Designing a nanobody against cytochrome c

The target is cytochrome c from an unclassified Siphonobacter, possibly one domain of it: MNIRFILVIGLFSSLPAAAQSKPPADVEKILQKYACLTCHQIDTRVVGPAYKEVARKKYKPEQIVALIHKPDPSHWPSYPPMSPMPQVPKEEALKVARWINSLTVSKK

The starting nanobody, numbered sequentially along its chain, is: QVKLEESGGGSVQTGGSLRLTCAASGRTSSLLYMGWFRQAPGKEREFVSGIVLALGRTGYADSVKGRFTISRDNAKNTVDLQMNSLKPEDTAIYYCAAIARGGDDSSGDGYDYWGQGTQVTVSS

Predicted complex (target, then binder):
């Protein structure tokens, strides 16, 4: 009795690019906790630059953390100066920074 | 949709004080940020100070830090600039400006509304 091994190669749908206009829940809580969205949105200018525009600057995550703590207005001369936010802990600021940088993943 | 009116300008000796007020009227519930710019003759308009209306977070140009104080009264839709220790280089037309949610940035400079300006003159 011959046993036929049927190898079923599942077709894996390509996952959609992780394009995200909506932050993960933990990042969203951080953005709300420090009222970041009062001045920033993902796609459009409000008071400060859109987060996609920040991502296009190609900052390292540690640079974004430093700029959250001590902003440099010369990076964004067409915008009001952001107030320093040293109260944001490094770990929470890093989560935000990594998420901001993910907004340009498709561009690598 | 929003109108900004400055008041409180005038002439003062070096070392004096003035208090500017910007009153917003119209669709003021959409306002997010209000601030002050100034323009001396022959110079470009420069940022002086601003305040995030919901949070009360303030910003100042380095040239005015410690001398000028911005404050808000959200119930009256006003923003004040207290200017102390005035110097001749503070002489300028002072403009109120505002950023609104859903505003019309017709000027292209990121501020949706501008006042007419008020003259501040500081004499030696």

All structures and binding changes here are computed by a predictive model, and none is measured.

Problem: The binder's Tyr33, in CDR1, rests against target Val47 and Pro80. What does the swap Tyr33Asp do?

Solution: It is expected to reduce affinity greatly, and the starting design remains the incumbent. The mutant cannot be placed reliably on the target. A short, charged side chain probably makes a poor cover for these nonpolar residues.

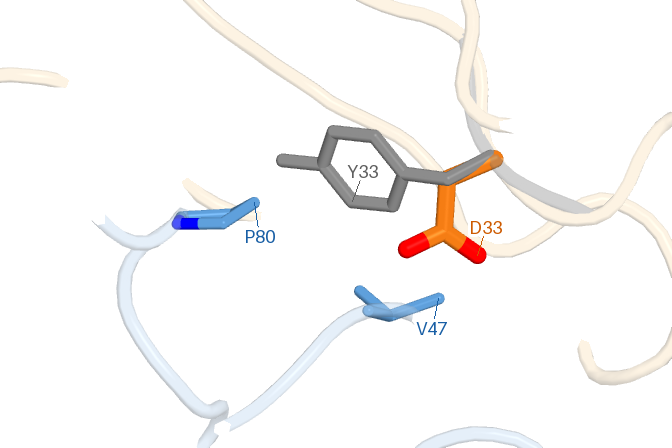
Tyr33Asp is overlaid on the earlier pose near Val47 and Pro80, with the old side chain gray, the new one orange and target residues blue. Here and below, any dashes link polar atoms that lie close in one sampled model; the text counts only contacts that most of the models share.

Problem: Leu32, also in CDR1, only grazes target Val46 and Val47. How does Leu32Asp fare?

Solution: The mutant scores far below the incumbent, with no dependable binding position. Even where contact is light, a carboxylate beside valines may lose water without gaining a polar partner.

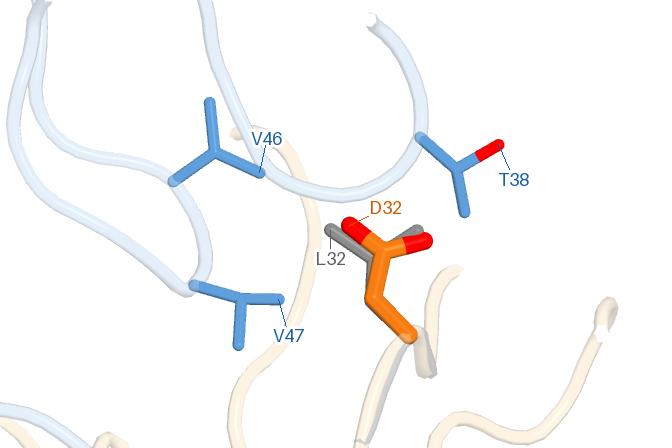
Leu32Asp is overlaid on the earlier pose near target Thr38, Val46 and Val47.

Problem: In CDR2, Val52 sits against Cys39 of a target helix. What follows from Val52Leu?

Solution: Affinity is expected to fall sharply, and the modelled complex becomes uncertain. Both side chains are nonpolar, so shape is the likely issue: the longer leucine may not fit where valine does.

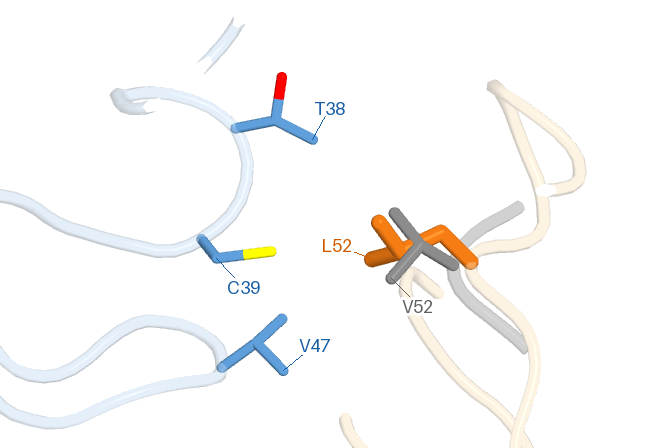
Val52Leu is shown with target Thr38, Cys39 and Val47.

Problem: Gly110, in CDR3, makes glancing contact with target Arg45. What happens with Gly110Trp?

Solution: This mutant scores below the incumbent and has no trustworthy placement. The bulky ring may crowd the target or disturb the binder's own loop.

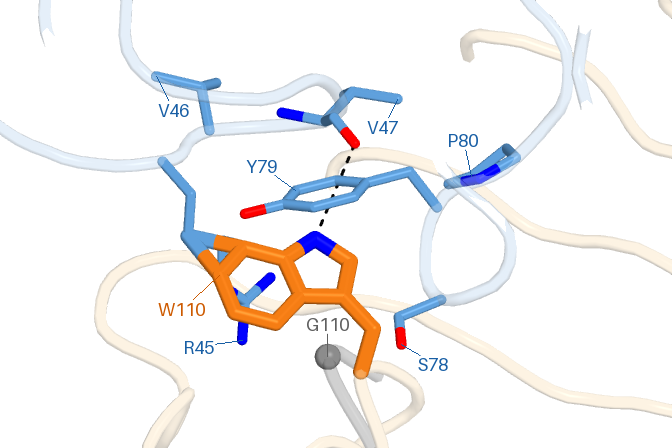
Gly110Trp is shown with target Arg45 to Val47 and Ser78 to Pro80.

Problem: Within CDR2, Val52 meets target Cys39, while Leu55 lies against target Ala35 and Thr38. What comes of Val52Asp together with Leu55Ala?

Solution: The pair is expected to reduce affinity severely, and no convincing complex emerges. One swap adds charge at a nonpolar contact and the other removes nonpolar surface, but this mutant cannot separate their effects.

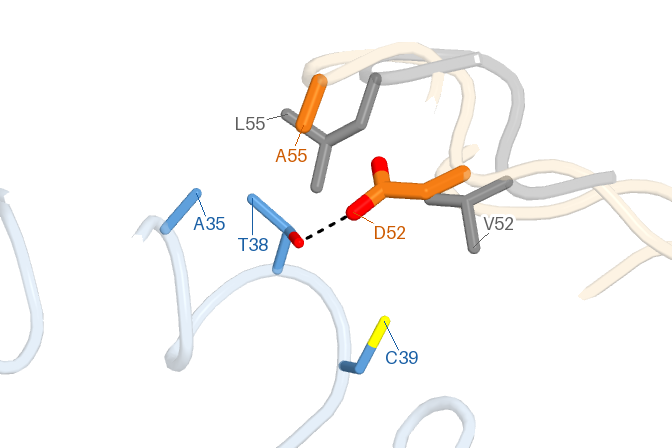
Val52Asp and Leu55Ala are shown with target Ala35, Thr38 and Cys39.

Problem: What about Leu55Ala alone, changing the contact with target Ala35 and Thr38 while keeping Val52?

Solution: It too scores far below the incumbent, with its position unresolved. Alanine probably cannot reach the surface that leucine covers. Since this swap suffices for a large loss, the effect of Val52Asp remains unknown.

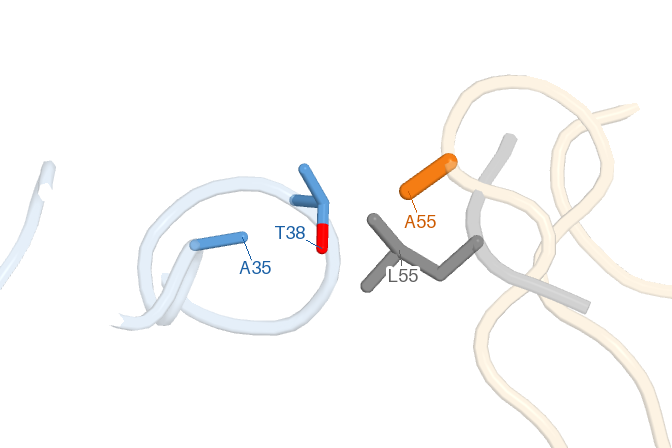
Leu55Ala is shown with target Ala35 and Thr38.

Problem: Back in CDR1, Tyr33 covers target Val47 and Pro80. How does Tyr33Ala compare?

Solution: A steep drop in affinity is expected, and the mutant finds no reliable fit. Alanine carries no charge, so the loss of the ring is a likely explanation shared with Tyr33Asp.

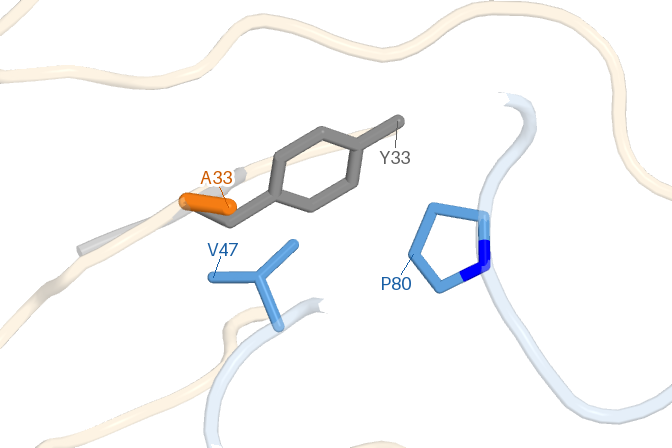
Tyr33Ala is overlaid on the earlier pose near target Val47 and Pro80.

Problem: Tyr33 contacts target Val47 and Pro80, and Gly110 brushes target Arg45. What do Tyr33Trp and Gly110Pro do together?

Solution: They are expected to enhance affinity greatly, and this mutant becomes the incumbent. Trp33 keeps the tyrosine's partners. Pro110 nestles against target Arg45 and Tyr79, and the binder's backbone at both Pro110 and Asp104 now hydrogen-bonds to that arginine. Tryptophan may offer a broader nonpolar face, while compact proline may steady CDR3, but neither swap can be credited separately.

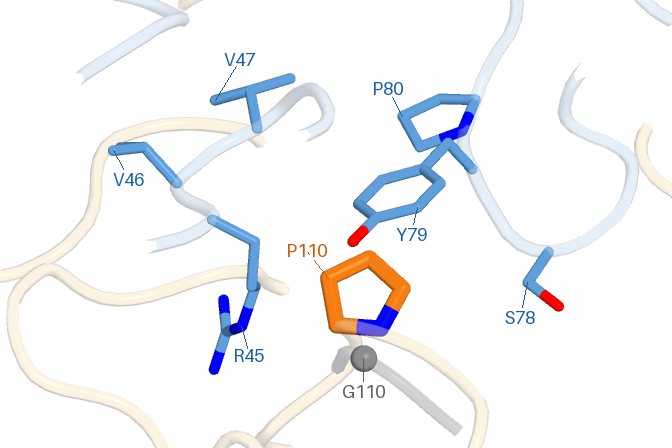
Gly110Pro is shown with target Arg45 to Val47 and Ser78 to Pro80.

Problem: Arg57, in CDR2, hydrogen-bonds to the backbone of target Tyr34 and leans on target Met85. Tyr111, in CDR3, lies against target Pro80. What is the effect of Arg57Asn with Tyr111Gly?

Solution: The mutant scores far below the new incumbent, and its docking is uncertain. Asparagine lacks arginine's reach and glycine has no ring to set against proline. Either change, or both, could be responsible.

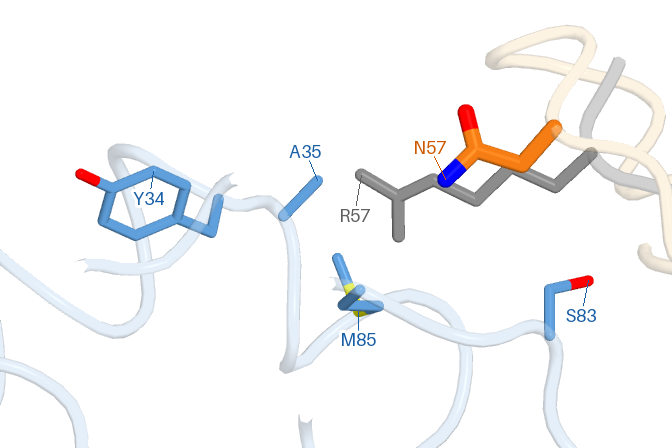
Arg57Asn is shown with target Tyr34, Ala35, Ser83 and Met85.

Problem: With Arg57 left in place, what does Tyr111Asn do at the contact with target Pro80?

Solution: It is expected to reduce affinity heavily, leaving no credible arrangement of the two proteins. Aromatic rings stack well against proline, and a small polar amide probably cannot stand in for one.

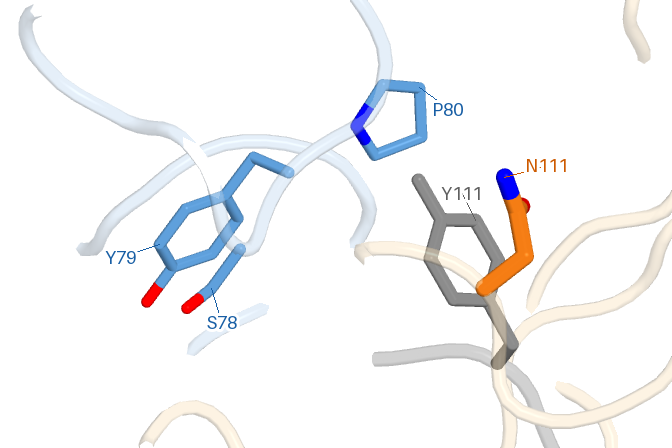
Tyr111Asn is shown with target Ser78, Tyr79 and Pro80.

Problem: Tyr111His puts a different aromatic ring at the same contact with target Pro80. Where does it land?

Solution: It scores far below the incumbent, again without a dependable placement. Aromatic character alone seems insufficient, perhaps because histidine is smaller and more polar than tyrosine.

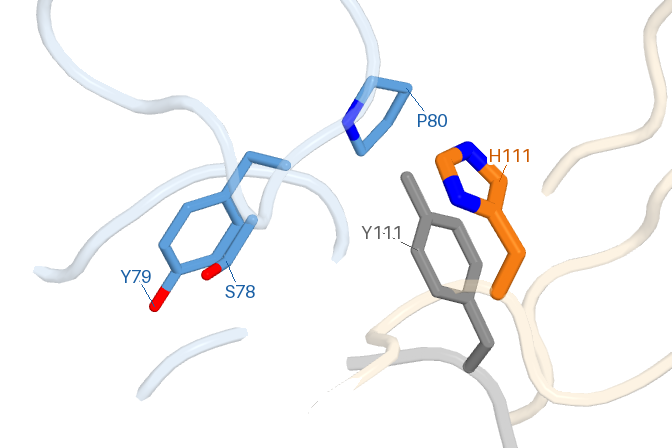
Tyr111His is shown with target Ser78, Tyr79 and Pro80.

Problem: Tyr111Arg trades the ring beside target Pro80 for a long chain with a flat, charged tip. What results?

Solution: A large loss of affinity is expected, and the binding position is unclear. Arginine has length but presumably lacks the broad, uncharged face that suits proline.

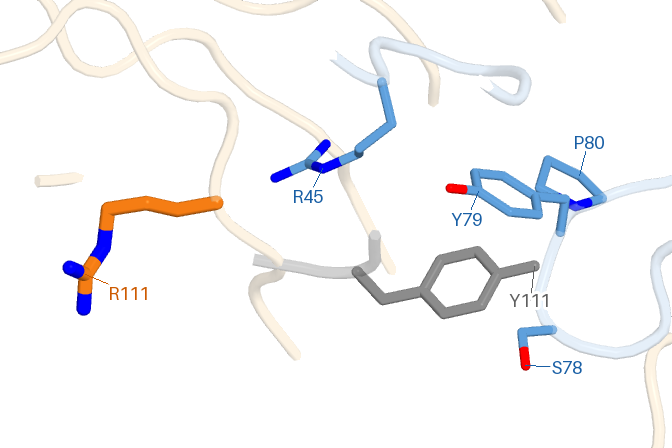
Tyr111Arg is overlaid on the earlier pose near target Arg45, Ser78, Tyr79 and Pro80.

Problem: Asp112, in CDR3, forms a salt bridge with target Arg45. How does Asp112Lys fare?

Solution: The mutant scores far below the incumbent and yields no reliable complex. The swap removes an attraction and puts a positive charge near the arginine, so repulsion may contribute.

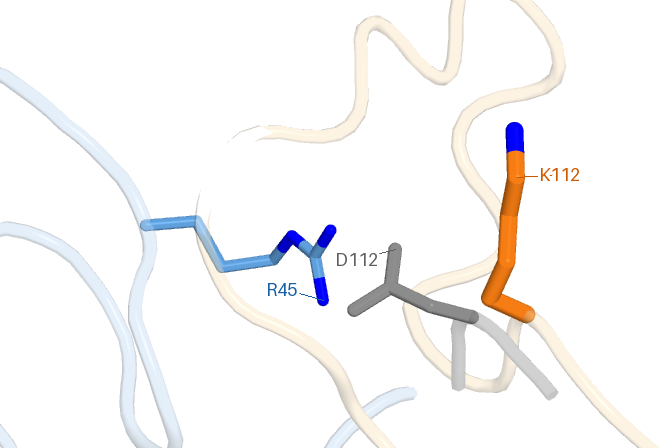
Asp112Lys is shown with target Arg45.

Problem: The backbone of Gly108, in CDR3, hydrogen-bonds to target Ser78. What does Gly108Glu change?

Solution: It is expected to enhance affinity, and the mutant takes over as incumbent. Glu108 itself only skims target Arg45 and Ser78, so its own contacts do not explain the gain.

Elsewhere, the backbones of binder Ser107 and Asp109 gain hydrogen bonds to target Arg45, and Leu32 settles against target Val47. Pro110 no longer presses on the arginine, and the Asp112 salt bridge disappears. The benefit may come from a rearranged loop. That bridge also appears dispensable, which makes repulsion the more plausible reading of Asp112Lys.

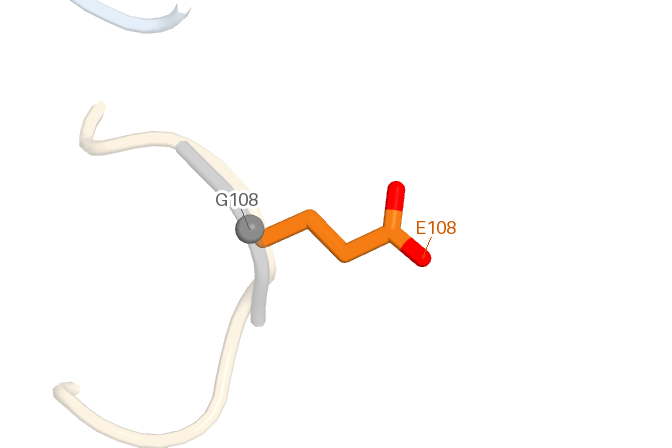
Gly108Glu is shown with no target residue close enough to be drawn.

Problem: Asp105, in CDR3, lightly contacts target Thr44 and Arg45. What follows from Asp105Gln?

Solution: This mutant scores above the incumbent and replaces it. Gln105 lies against target Thr44 and hydrogen-bonds to the backbone of target Arg45. Glutamine is longer than aspartate and can donate hydrogen bonds, which probably suits this stretch of target loop better than a negative charge does.

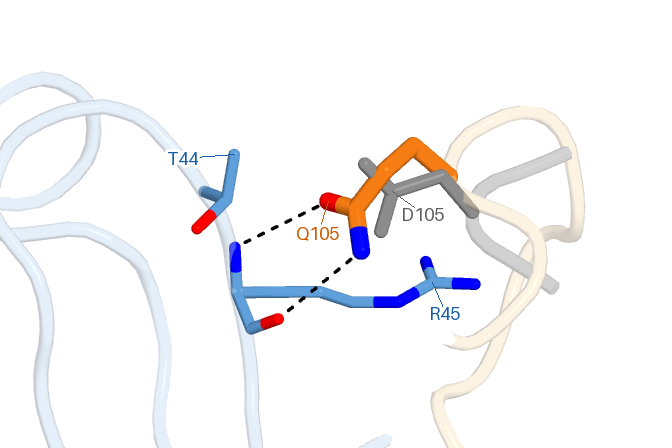
Asp105Gln is shown with target Thr44 and Arg45.

Problem: Tyr111 still rests against target Pro80. What does the branched, nonpolar side chain of Tyr111Ile do there?

Solution: The swap is expected to reduce affinity, so tyrosine stays. Ile111 makes no lasting contact with the target. The backbone of binder Gln105 gains a hydrogen bond to target Arg45, and Pro110 replaces Asp109 against target Ser78. As with the other replacements here, the likely cost is losing a broad ring against proline.

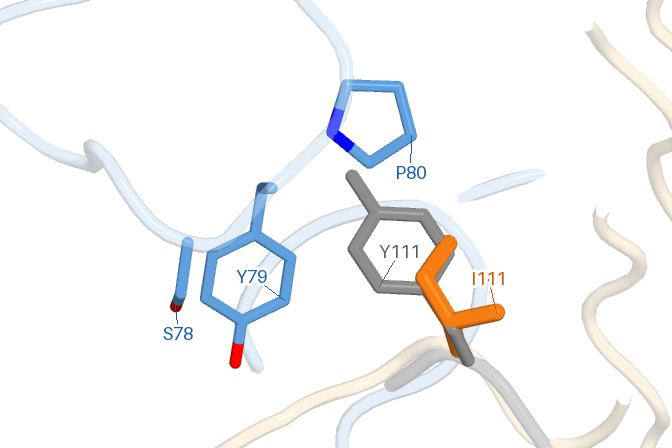
Tyr111Ile is shown with target Ser78, Tyr79 and Pro80.

Problem: Gly59, in CDR2, has no persistent contact with the target. What does Gly59Ser do?

Solution: The mutant scores about level with the incumbent and is not carried forward. Ser59 touches target Pro81 and hydrogen-bonds to its backbone, yet these contacts bring no clear predicted benefit. The new bond may merely replace one with water.

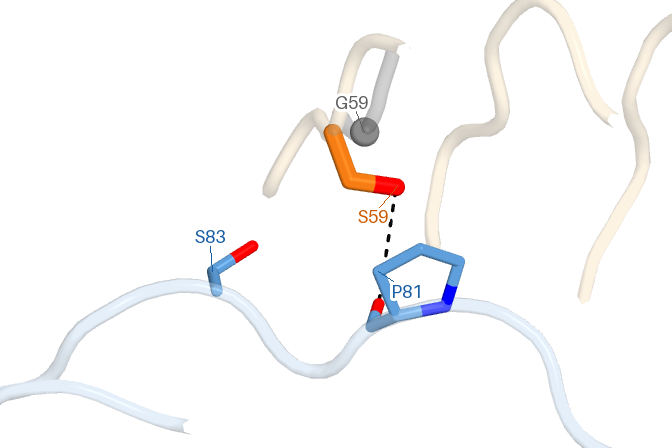
Gly59Ser is shown with target Pro81 and Ser83.

The best design overall carries Tyr33Trp, Asp105Gln, Gly108Glu and Gly110Pro. It scores far above the start, and its interface is predicted with confidence.

Its sequence is: QVKLEESGGGSVQTGGSLRLTCAASGRTSSLLWMGWFRQAPGKEREFVSGIVLALGRTGYADSVKGRFTISRDNAKNTVDLQMNSLKPEDTAIYYCAAIARGGDQSSEDPYDYWGQGTQVTVSS

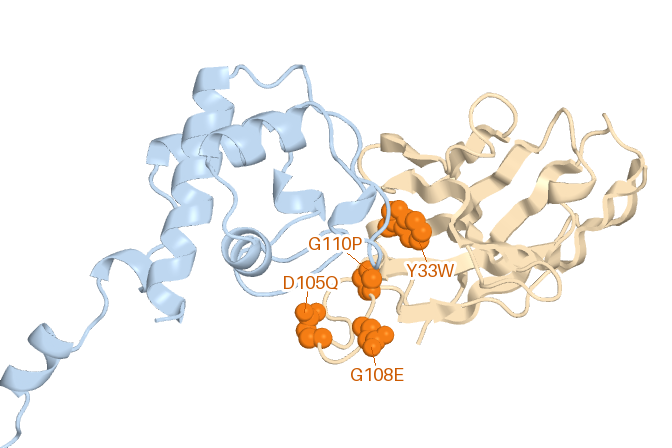
The whole final complex is shown with the target pale blue, the binder pale orange and the side chains that differ from the start as orange spheres.

The predictions favor broad nonpolar cover over target Val47 and Pro80. That means a large aromatic at binder position 33, tryptophan in the best design, and tyrosine at 111, which no tested replacement matches. Binder Leu32 adds contact with target Val46 and Val47. Binder Ile99 shares the Val47 and Pro80 patch, and framework Phe47 meets target Pro81, though neither is varied.

In CDR2, the predictions favor compact Val52 against target Cys39 and the longer Leu55 against target Ala35 and Thr38. Binder Arg57 reaches target Tyr34 and Met85, and the backbone of binder Thr58 bonds to target Ser83, but their individual worth is untested.

Around target Arg45, the favored CDR3 offers backbone hydrogen bonds from positions 104, 107 and 109, with Gln105 reaching the target's own backbone. In the final model, the backbone of binder Glu108 bonds to target Ser78, and binder Pro110 rests against target Tyr79.

The predictions argue against aspartate at binder positions 32 and 33, alanine at 33 or 55, leucine at 52, tryptophan at 110 and lysine at 112. They favor side chains sized to the nonpolar patches and a loop that surrounds the target's arginine with hydrogen-bond partners.